A lysine on a helix of the target, a MoaD/ThiS family protein from a Nitrososphaeria archaeon, lies among the CDR1 and CDR3 side chains of a designed nanobody. Beside that helix, a strand of the target pairs with the nanobody's backbone. All structures and binding effects described here are computed, and none is measured.

Target: MVKVTVKAFATIREAIGEFGKISLEFPEQVTVKNLIEVLSKNFGEKFNSEVLDDNGLPKKTIKIFVNGRDIEFLDGLSTNLKDGDEVSLIPPIAGG

Starting nanobody: QVQLQESGGGSVQAGGSLKLSCAASGRLDDDYNMGWFRQAPGQDREFVATISWYGIRAYADSVKGRFTISRDNAKNTGYLQMNSLKPEDTAVYYCAAILDLDRERSRYEYYWGQGTQVTVSS

Modelled complex:
Amino acid sequence: MVKVTVKAFATIREAIGEFGKISLEFPEQVTVKNLIEVLSKNFGEKFNSEVLDDNGLPKKTIKIFVNGRDIEFLDGLSTNLKDGDEVSLIPPIAGG
Amino acid sequence: QVQLQESGGGSVQAGGSLKLSCAASGRLDDDYNMGWFRQAPGQDREFVATISWYGIRAYADSVKGRFTISRDNAKNTGYLQMNSLKPEDTAVYYCAAILDLDRERSRYEYYWGQGTQVTVSS
């Protein structure tokens, strides 16, 4: 069992609701890509339009952190998640 | 298409428990997710919990540790065990089935039940 907390910010927070905080439980090992796919299916177009490009991949402008480290410095979308990990989804900064 | 029938709603005092059920029927040949969303008067429908065909569970932070989602794939039935209920949990609870339209492009189709009322009094 792998338990992961997702924190979403700004417009992604609005798509998820609940102050942008979601808890996930995976029965087996999971990657960041798997986590994004779960969120996409659960929250639909509002999430997808903020986070995904037309090919279903995360937009390059979206920052994804695992325990405060940008996945660019880990294994990208193939980064394995461990029990207790916190994943942050941060859109580009835009004024209101 | 897909039909969903919720049951198990009702009224309880704060601290009480309820168990919701959702029976799905129709065209359910694909792997599908089941979930619960809720809507209080004057508010948008909000996510509560989902469970994938393979047992991946997701919970809103407000219900984590109090609610447990489960499913019986052989019966096409999902369950939501709601413990330690609070007045802010009062809402109409909707069961959802989430099917793939185009997984490669992250396009999904949602089917909704008619909803079941949950009322938690203090």

Numbering runs sequentially along each chain and follows no antibody scheme. The lysine is the target's Lys41, and the strand spans Lys21 to Phe26. Each mutant is built from, and compared with, the best design so far, called the working design.

## Mutant 1

Swapping Tyr59 to Gln, Ser106 to Lys and Tyr110 to Ser is predicted to be strongly deleterious. Originally, Tyr59 in CDR2 pairs with the backbone of target Ser23. In CDR3, Ser106 hydrogen-bonds to target Asn48, and Tyr110 to the target backbone around Lys41. The mutant has no reliable pose, and the damage cannot be assigned to one swap.

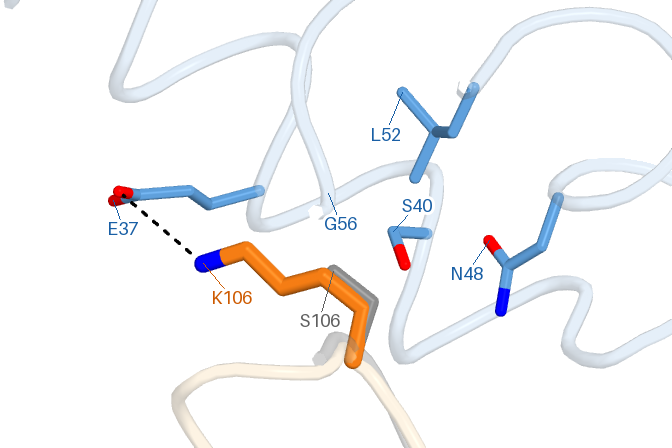
Ser106 to Lys, with the old side chain gray, the new one orange, and target residues including Ser40, Asn48 and Leu52 blue. Dashes in these pictures mark polar contacts in a single prediction; only those that persist from model to model count as bonds in the text.

## Mutant 2

Arg57 to Ser, Ile98 to Leu and Glu104 to Met together have a large deleterious predicted effect. Arg57 pairs with the backbone of target Glu25, Ile98 rests against target Lys41, and Glu104 is peripheral. With the mutant's placement uncertain, the cause stays open.

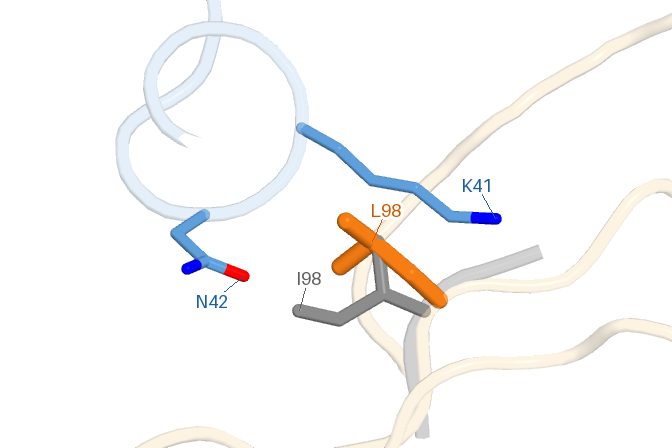
Ile98 to Leu, overlaid on the earlier pose beside target Lys41 and Asn42.

## Mutant 3

With Tyr59 to Asn and Tyr108 to Val, the prediction is severely deleterious. One ring is removed at the strand pairing and another from against target Ser40 and Lys41. No dependable complex emerges, perhaps because the smaller side chains cover too little surface.

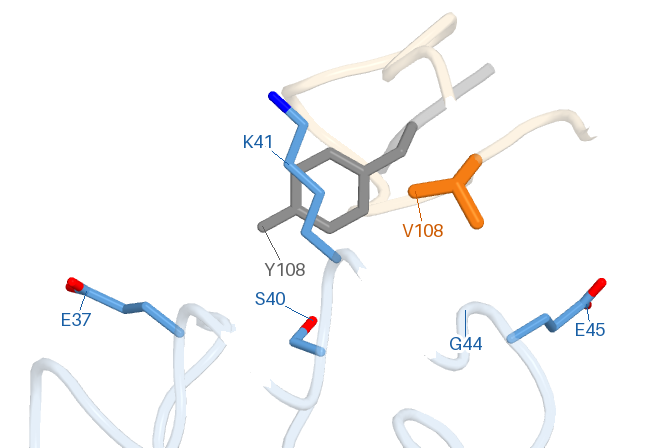
Tyr108 to Val near target Glu37, Ser40 and Lys41.

## Mutant 4

Asn33 to Tyr, alone, is predicted to be strongly deleterious. This CDR1 asparagine sits against target Lys41, and the mutant cannot be placed with confidence. A plausible inference is that the space cannot hold an aromatic ring.

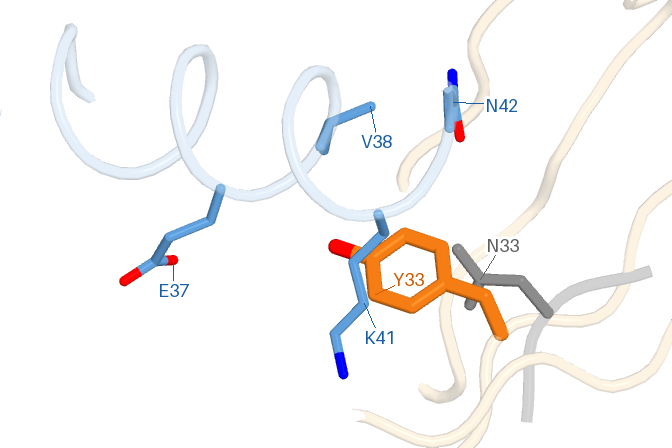
Asn33 to Tyr near target Val38, Lys41 and Asn42.

## Mutant 5

The combination of Ile56 to Val, Glu104 to Arg and Ser106 to Met is predicted to be beneficial. Val56 keeps the contacts with target Phe26 and Val38, while Arg104 only grazes target Asn55. Met106 retains the backbone hydrogen bond to target Asn48 and adds packing against Leu52 and Gly56 there. Its longer, nonpolar side chain is a likely contributor, though no mutant isolates it. All three swaps enter the working design.

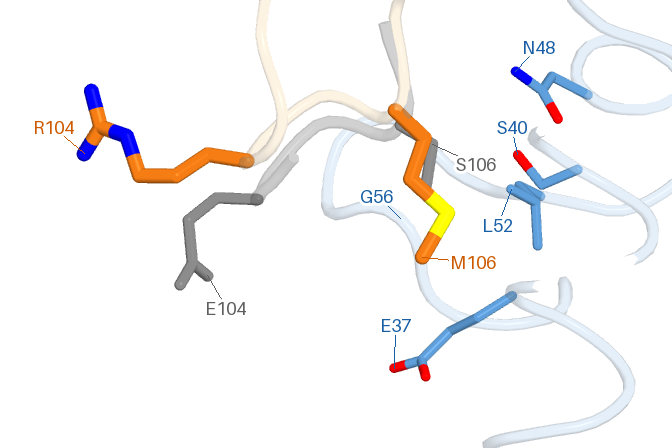
Ser106 to Met and Glu104 to Arg, with target Asn48, Leu52 and Gly56.

## Mutant 6

Asp31 to Glu with Ala58 to Glu is predicted to be highly deleterious. The backbone of Asp31 hydrogen-bonds to target Lys41, and Ala58 touches target Leu24. Pushing a charge toward that leucine could be costly, but there is no trustworthy pose to confirm it.

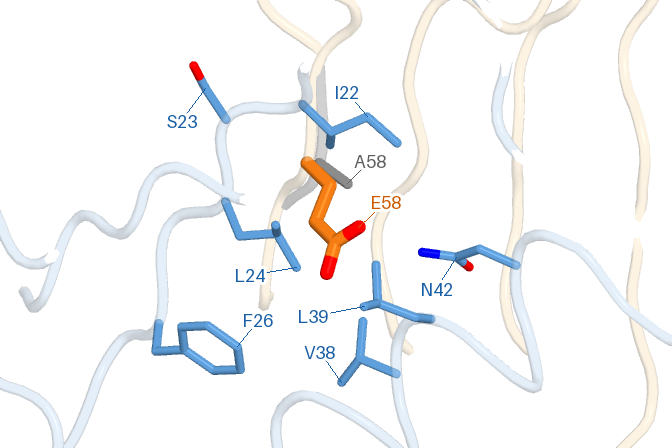
Ala58 to Glu, overlaid on the earlier pose near target Ile22, Leu24 and Phe26.

## Mutant 7

For Asn33 to Thr, the predicted effect is beneficial. Threonine stays against target Lys41 but gives up a hydrogen bond to target Asn42, which the binder's Phe47 now touches. Binder Asp31, Ala58 and Met106 lose contacts with target Lys41, Leu24 and Gly56, respectively. These changes do not readily explain the gain, although a compact side chain may simply fit better. The working design takes on Thr33.

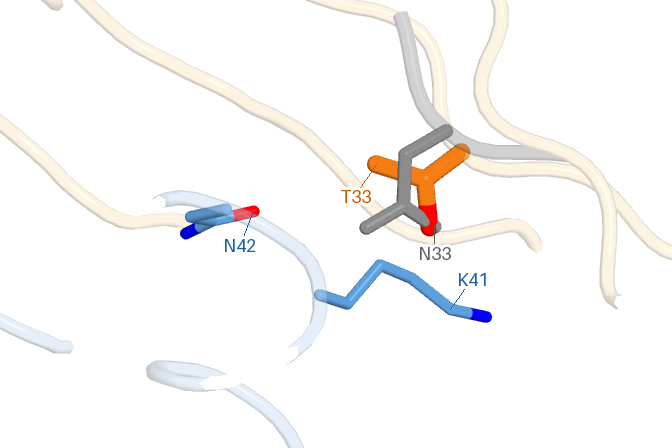
Asn33 to Thr beside target Lys41 and Asn42.

## Mutant 8

Thr50 to Gly and Gly55 to Glu, both in CDR2, are jointly predicted to be deleterious. Thr50 hydrogen-bonds to target Asn42 and nestles against it, whereas glycine hardly reaches it. Position 55 stays at the fringe, near target Glu25 and Pro27. Either swap may contribute.

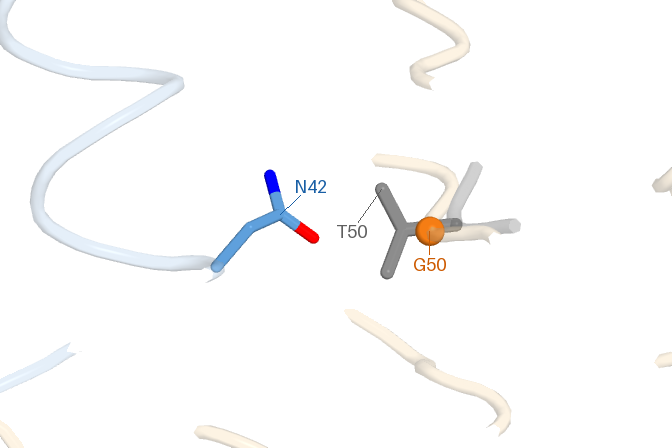
Thr50 to Gly beside target Asn42.

## Mutant 9

Changing Tyr54 to His, Tyr108 to Asn and Tyr110 to Val is predicted to be deleterious. Position 54 remains marginal. Asn108 only brushes target Ser40 and Lys41, and Val110 has no hydroxyl to bond with that lysine's backbone. Binder Asp61 also loses its pairing with target Lys21. The loss of the CDR3 rings probably loosens the hold on the helix.

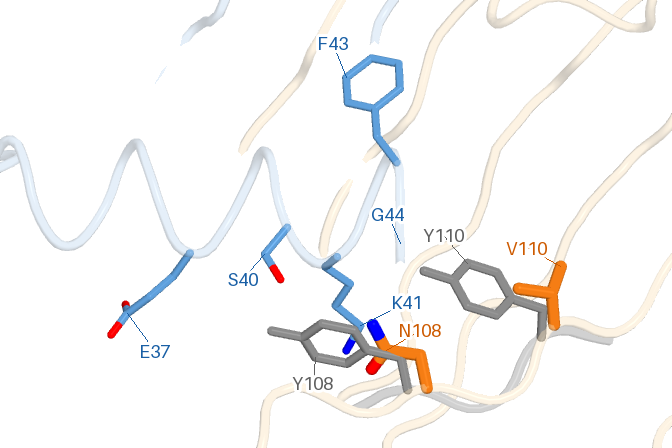
Tyr108 to Asn and Tyr110 to Val, with target Ser40, Lys41 and Gly44.

## Mutant 10

Trp53 to Tyr plus Arg107 to Thr gives a deleterious prediction. Neither position has a lasting contact with the target before or after, and binder Thr33 even gains a hydrogen bond to target Lys41. The contacts leave this result unexplained.

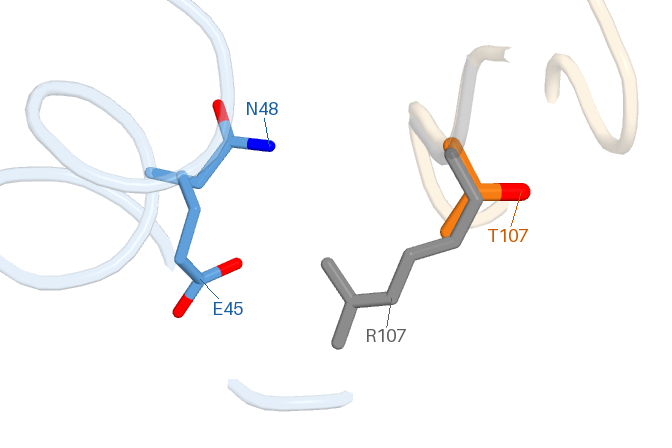
Arg107 to Thr, with target Glu45 and Asn48.

## Mutant 11

On its own, Tyr59 to Glu is predicted to be strongly deleterious. The backbone pairing with target Ser23 survives, but binder Lys64 loses its hydrogen bond and packing with that serine. Repulsion from nearby target Glu25 may matter. Since the mutants carrying uncharged Gln or Asn here also fare badly, loss of the ring is the broader candidate explanation.

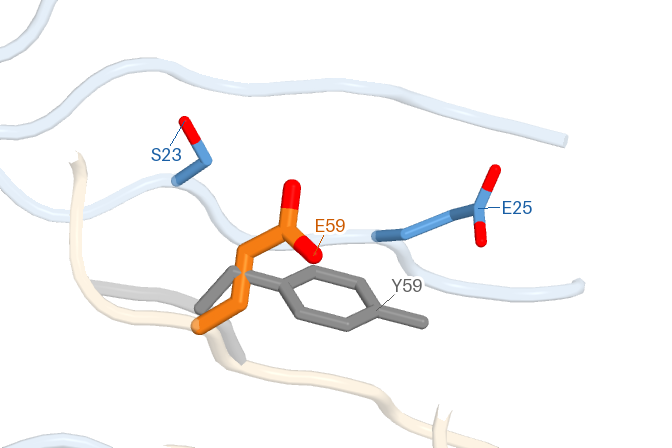
Tyr59 to Glu beside target Ser23 and Glu25.

## Mutant 12

Together, Tyr54 to Asp, Tyr59 to Phe and Arg105 to Trp are predicted to be neutral. Phe59 keeps the strand pairing and leans on target Glu25, suggesting that the ring matters more than the hydroxyl. Trp105 trades a hydrogen bond to the backbone of target Asp54 for packing against target Asn55, and binder position 54 stays peripheral. These swaps are not kept.

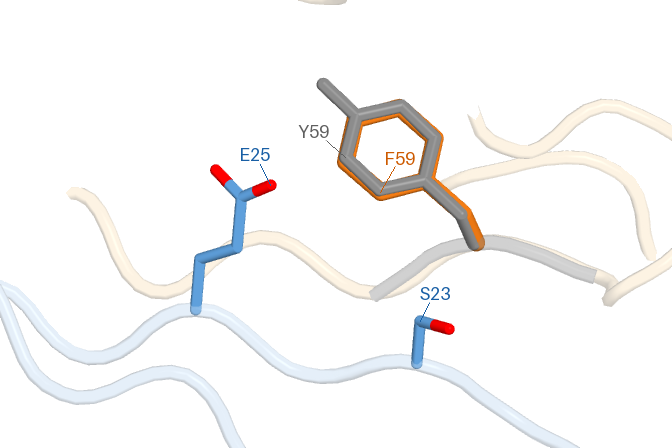
Tyr59 to Phe beside target Ser23 and Glu25.

## Mutant 13

Thr33 to Glu has a sharply deleterious predicted effect. Glutamate still touches target Lys41 but forms no salt bridge, and binder Ser62 loses its backbone hydrogen bond to target Glu18. Taken with the tyrosine result, this suggests that position 33 needs a small side chain more than a complementary charge.

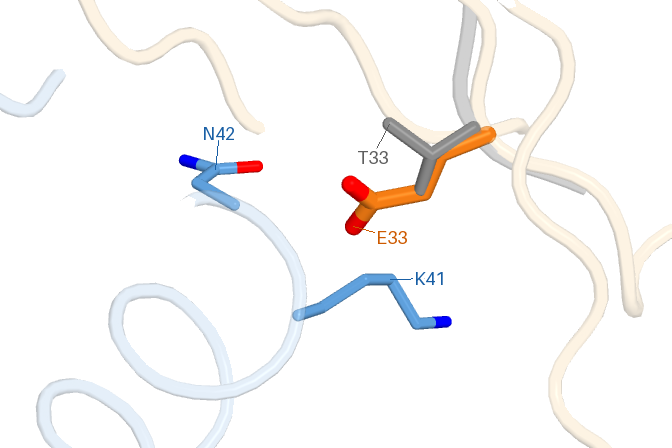
Thr33 to Glu beside target Lys41 and Asn42.

## Mutant 14

Pairing Arg105 to Asp with Tyr110 to Trp is predicted to be deleterious. Asp105 loses contact with the target. Trp110 rests on target Asn42 instead of bonding to the Lys41 backbone, and binder Met106 slips off target Ser40. A larger ring may be a poor substitute for the hydroxyl, though the swaps are not separated.

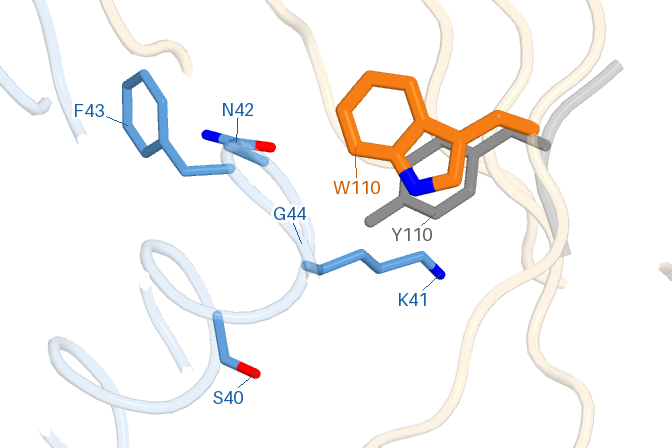
Tyr110 to Trp near target Lys41, Asn42 and Gly44.

## Mutant 15

The single swap Gly55 to Lys is predicted to be deleterious. Both residues only skim target Glu25 and Pro27, so contacts offer little explanation. Mutants with either charge here do worse, hinting that the loop benefits from glycine's backbone freedom.

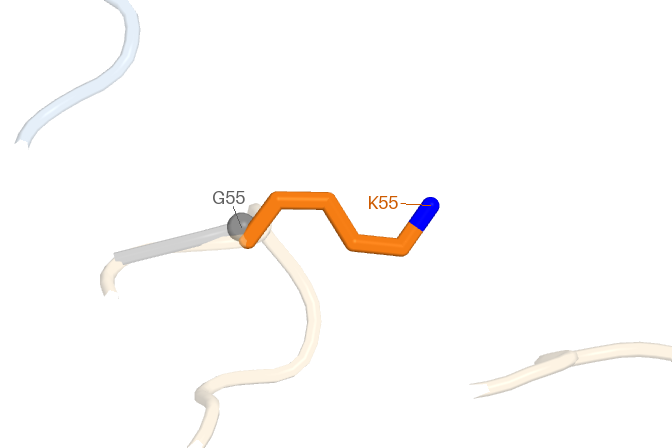
Gly55 to Lys, with no target residue close enough to draw.

## Mutant 16

For Thr50 to Leu, Arg57 to Asn and Tyr59 to Thr, the prediction is severely deleterious. Leucine cannot reproduce the Thr50 hydrogen bond to target Asn42, and the other swaps alter residues paired with target Glu25 and Ser23. No credible pose remains to distinguish their effects.

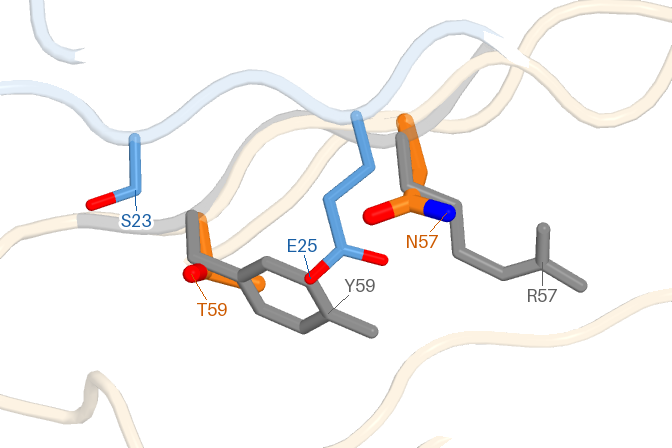
Tyr59 to Thr and Arg57 to Asn, overlaid on the earlier pose beside target Ser23 and Glu25.

## Mutant 17

Arg105 to Lys is predicted to be neutral. The hydrogen bond to the backbone of target Asp54 gives way to a glancing contact, so that bond appears dispensable. The working design keeps arginine.

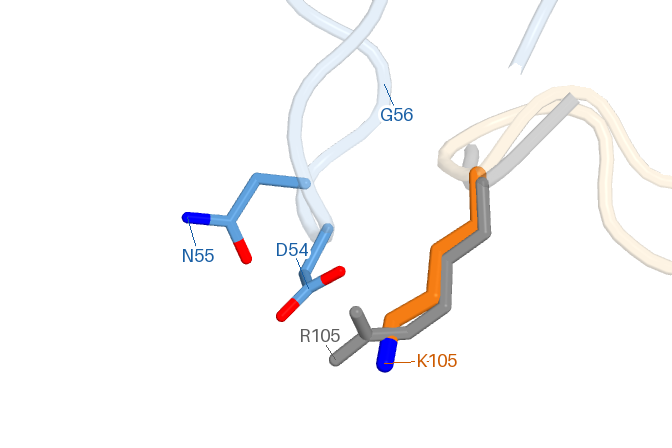
Arg105 to Lys near target Asp54, Asn55 and Gly56.

## Mutant 18

Swapping Trp53 to Tyr and Asp100 to Thr is predicted to be beneficial. Position 53 still makes no stable contact. Thr100 gives up the salt bridge with target Lys41, while binder Thr33 gains a hydrogen bond to that lysine. Both this bond and Tyr53 also occur in deleterious mutants, so neither clearly explains the gain. Possibly the aspartate costs more to strip of water than its salt bridge repays. Both swaps are kept.

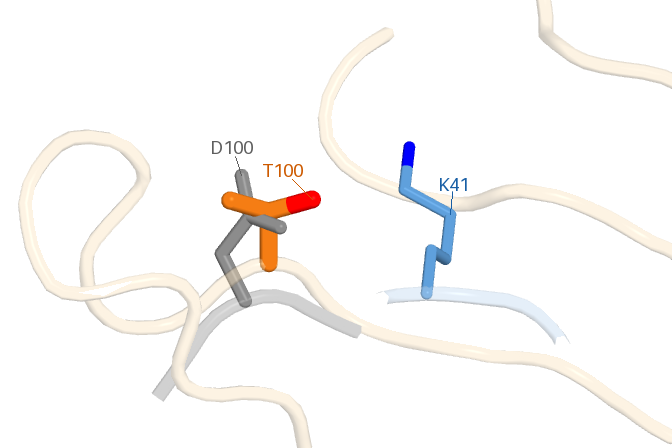
Asp100 to Thr beside target Lys41.

## The resulting design

The best design carries Asn33 to Thr, Trp53 to Tyr, Ile56 to Val, Asp100 to Thr, Glu104 to Arg and Ser106 to Met, and is predicted to be far better than the start.

Final nanobody: QVQLQESGGGSVQAGGSLKLSCAASGRLDDDYTMGWFRQAPGQDREFVATISYYGVRAYADSVKGRFTISRDNAKNTGYLQMNSLKPEDTAVYYCAAILTLDRRRMRYEYYWGQGTQVTVSS

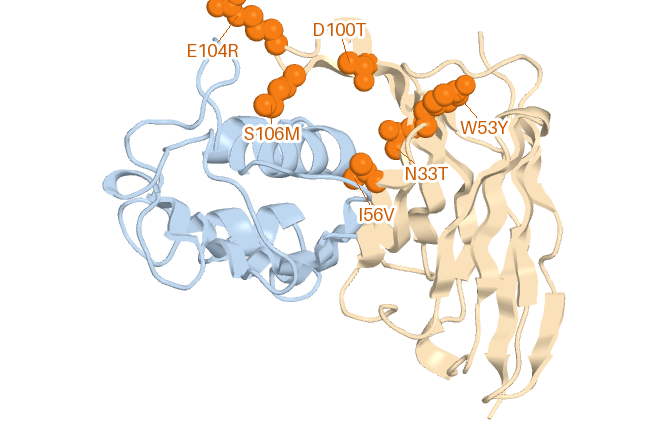
The whole final complex, with the target pale blue, the binder pale orange and side chains that differ from the start as orange spheres.

Along the target's strand, the predictions favor backbone pairing through binder Arg57, Tyr59 and Asp61, with an aromatic ring at 59. Nearby, nonpolar Phe47 covers target Ile22 and Phe43, and Val56 meets target Phe26.

Around target Lys41 and Asn42, they favor small polar threonines at binder positions 33 and 50, packing from Ile98 and Tyr108, and a hydrogen-bonding tyrosine at 110. Methionine at 106 extends the interface to target Leu52, and a salt bridge to Lys41 appears unnecessary.

The predictions argue against bulky or acidic side chains at 33, nonaromatic ones at 59, and replacing Gly55. Less certainly, because the evidence comes from combined swaps, they also disfavor a charge at 58 and the loss of Thr50, Tyr108 or Tyr110.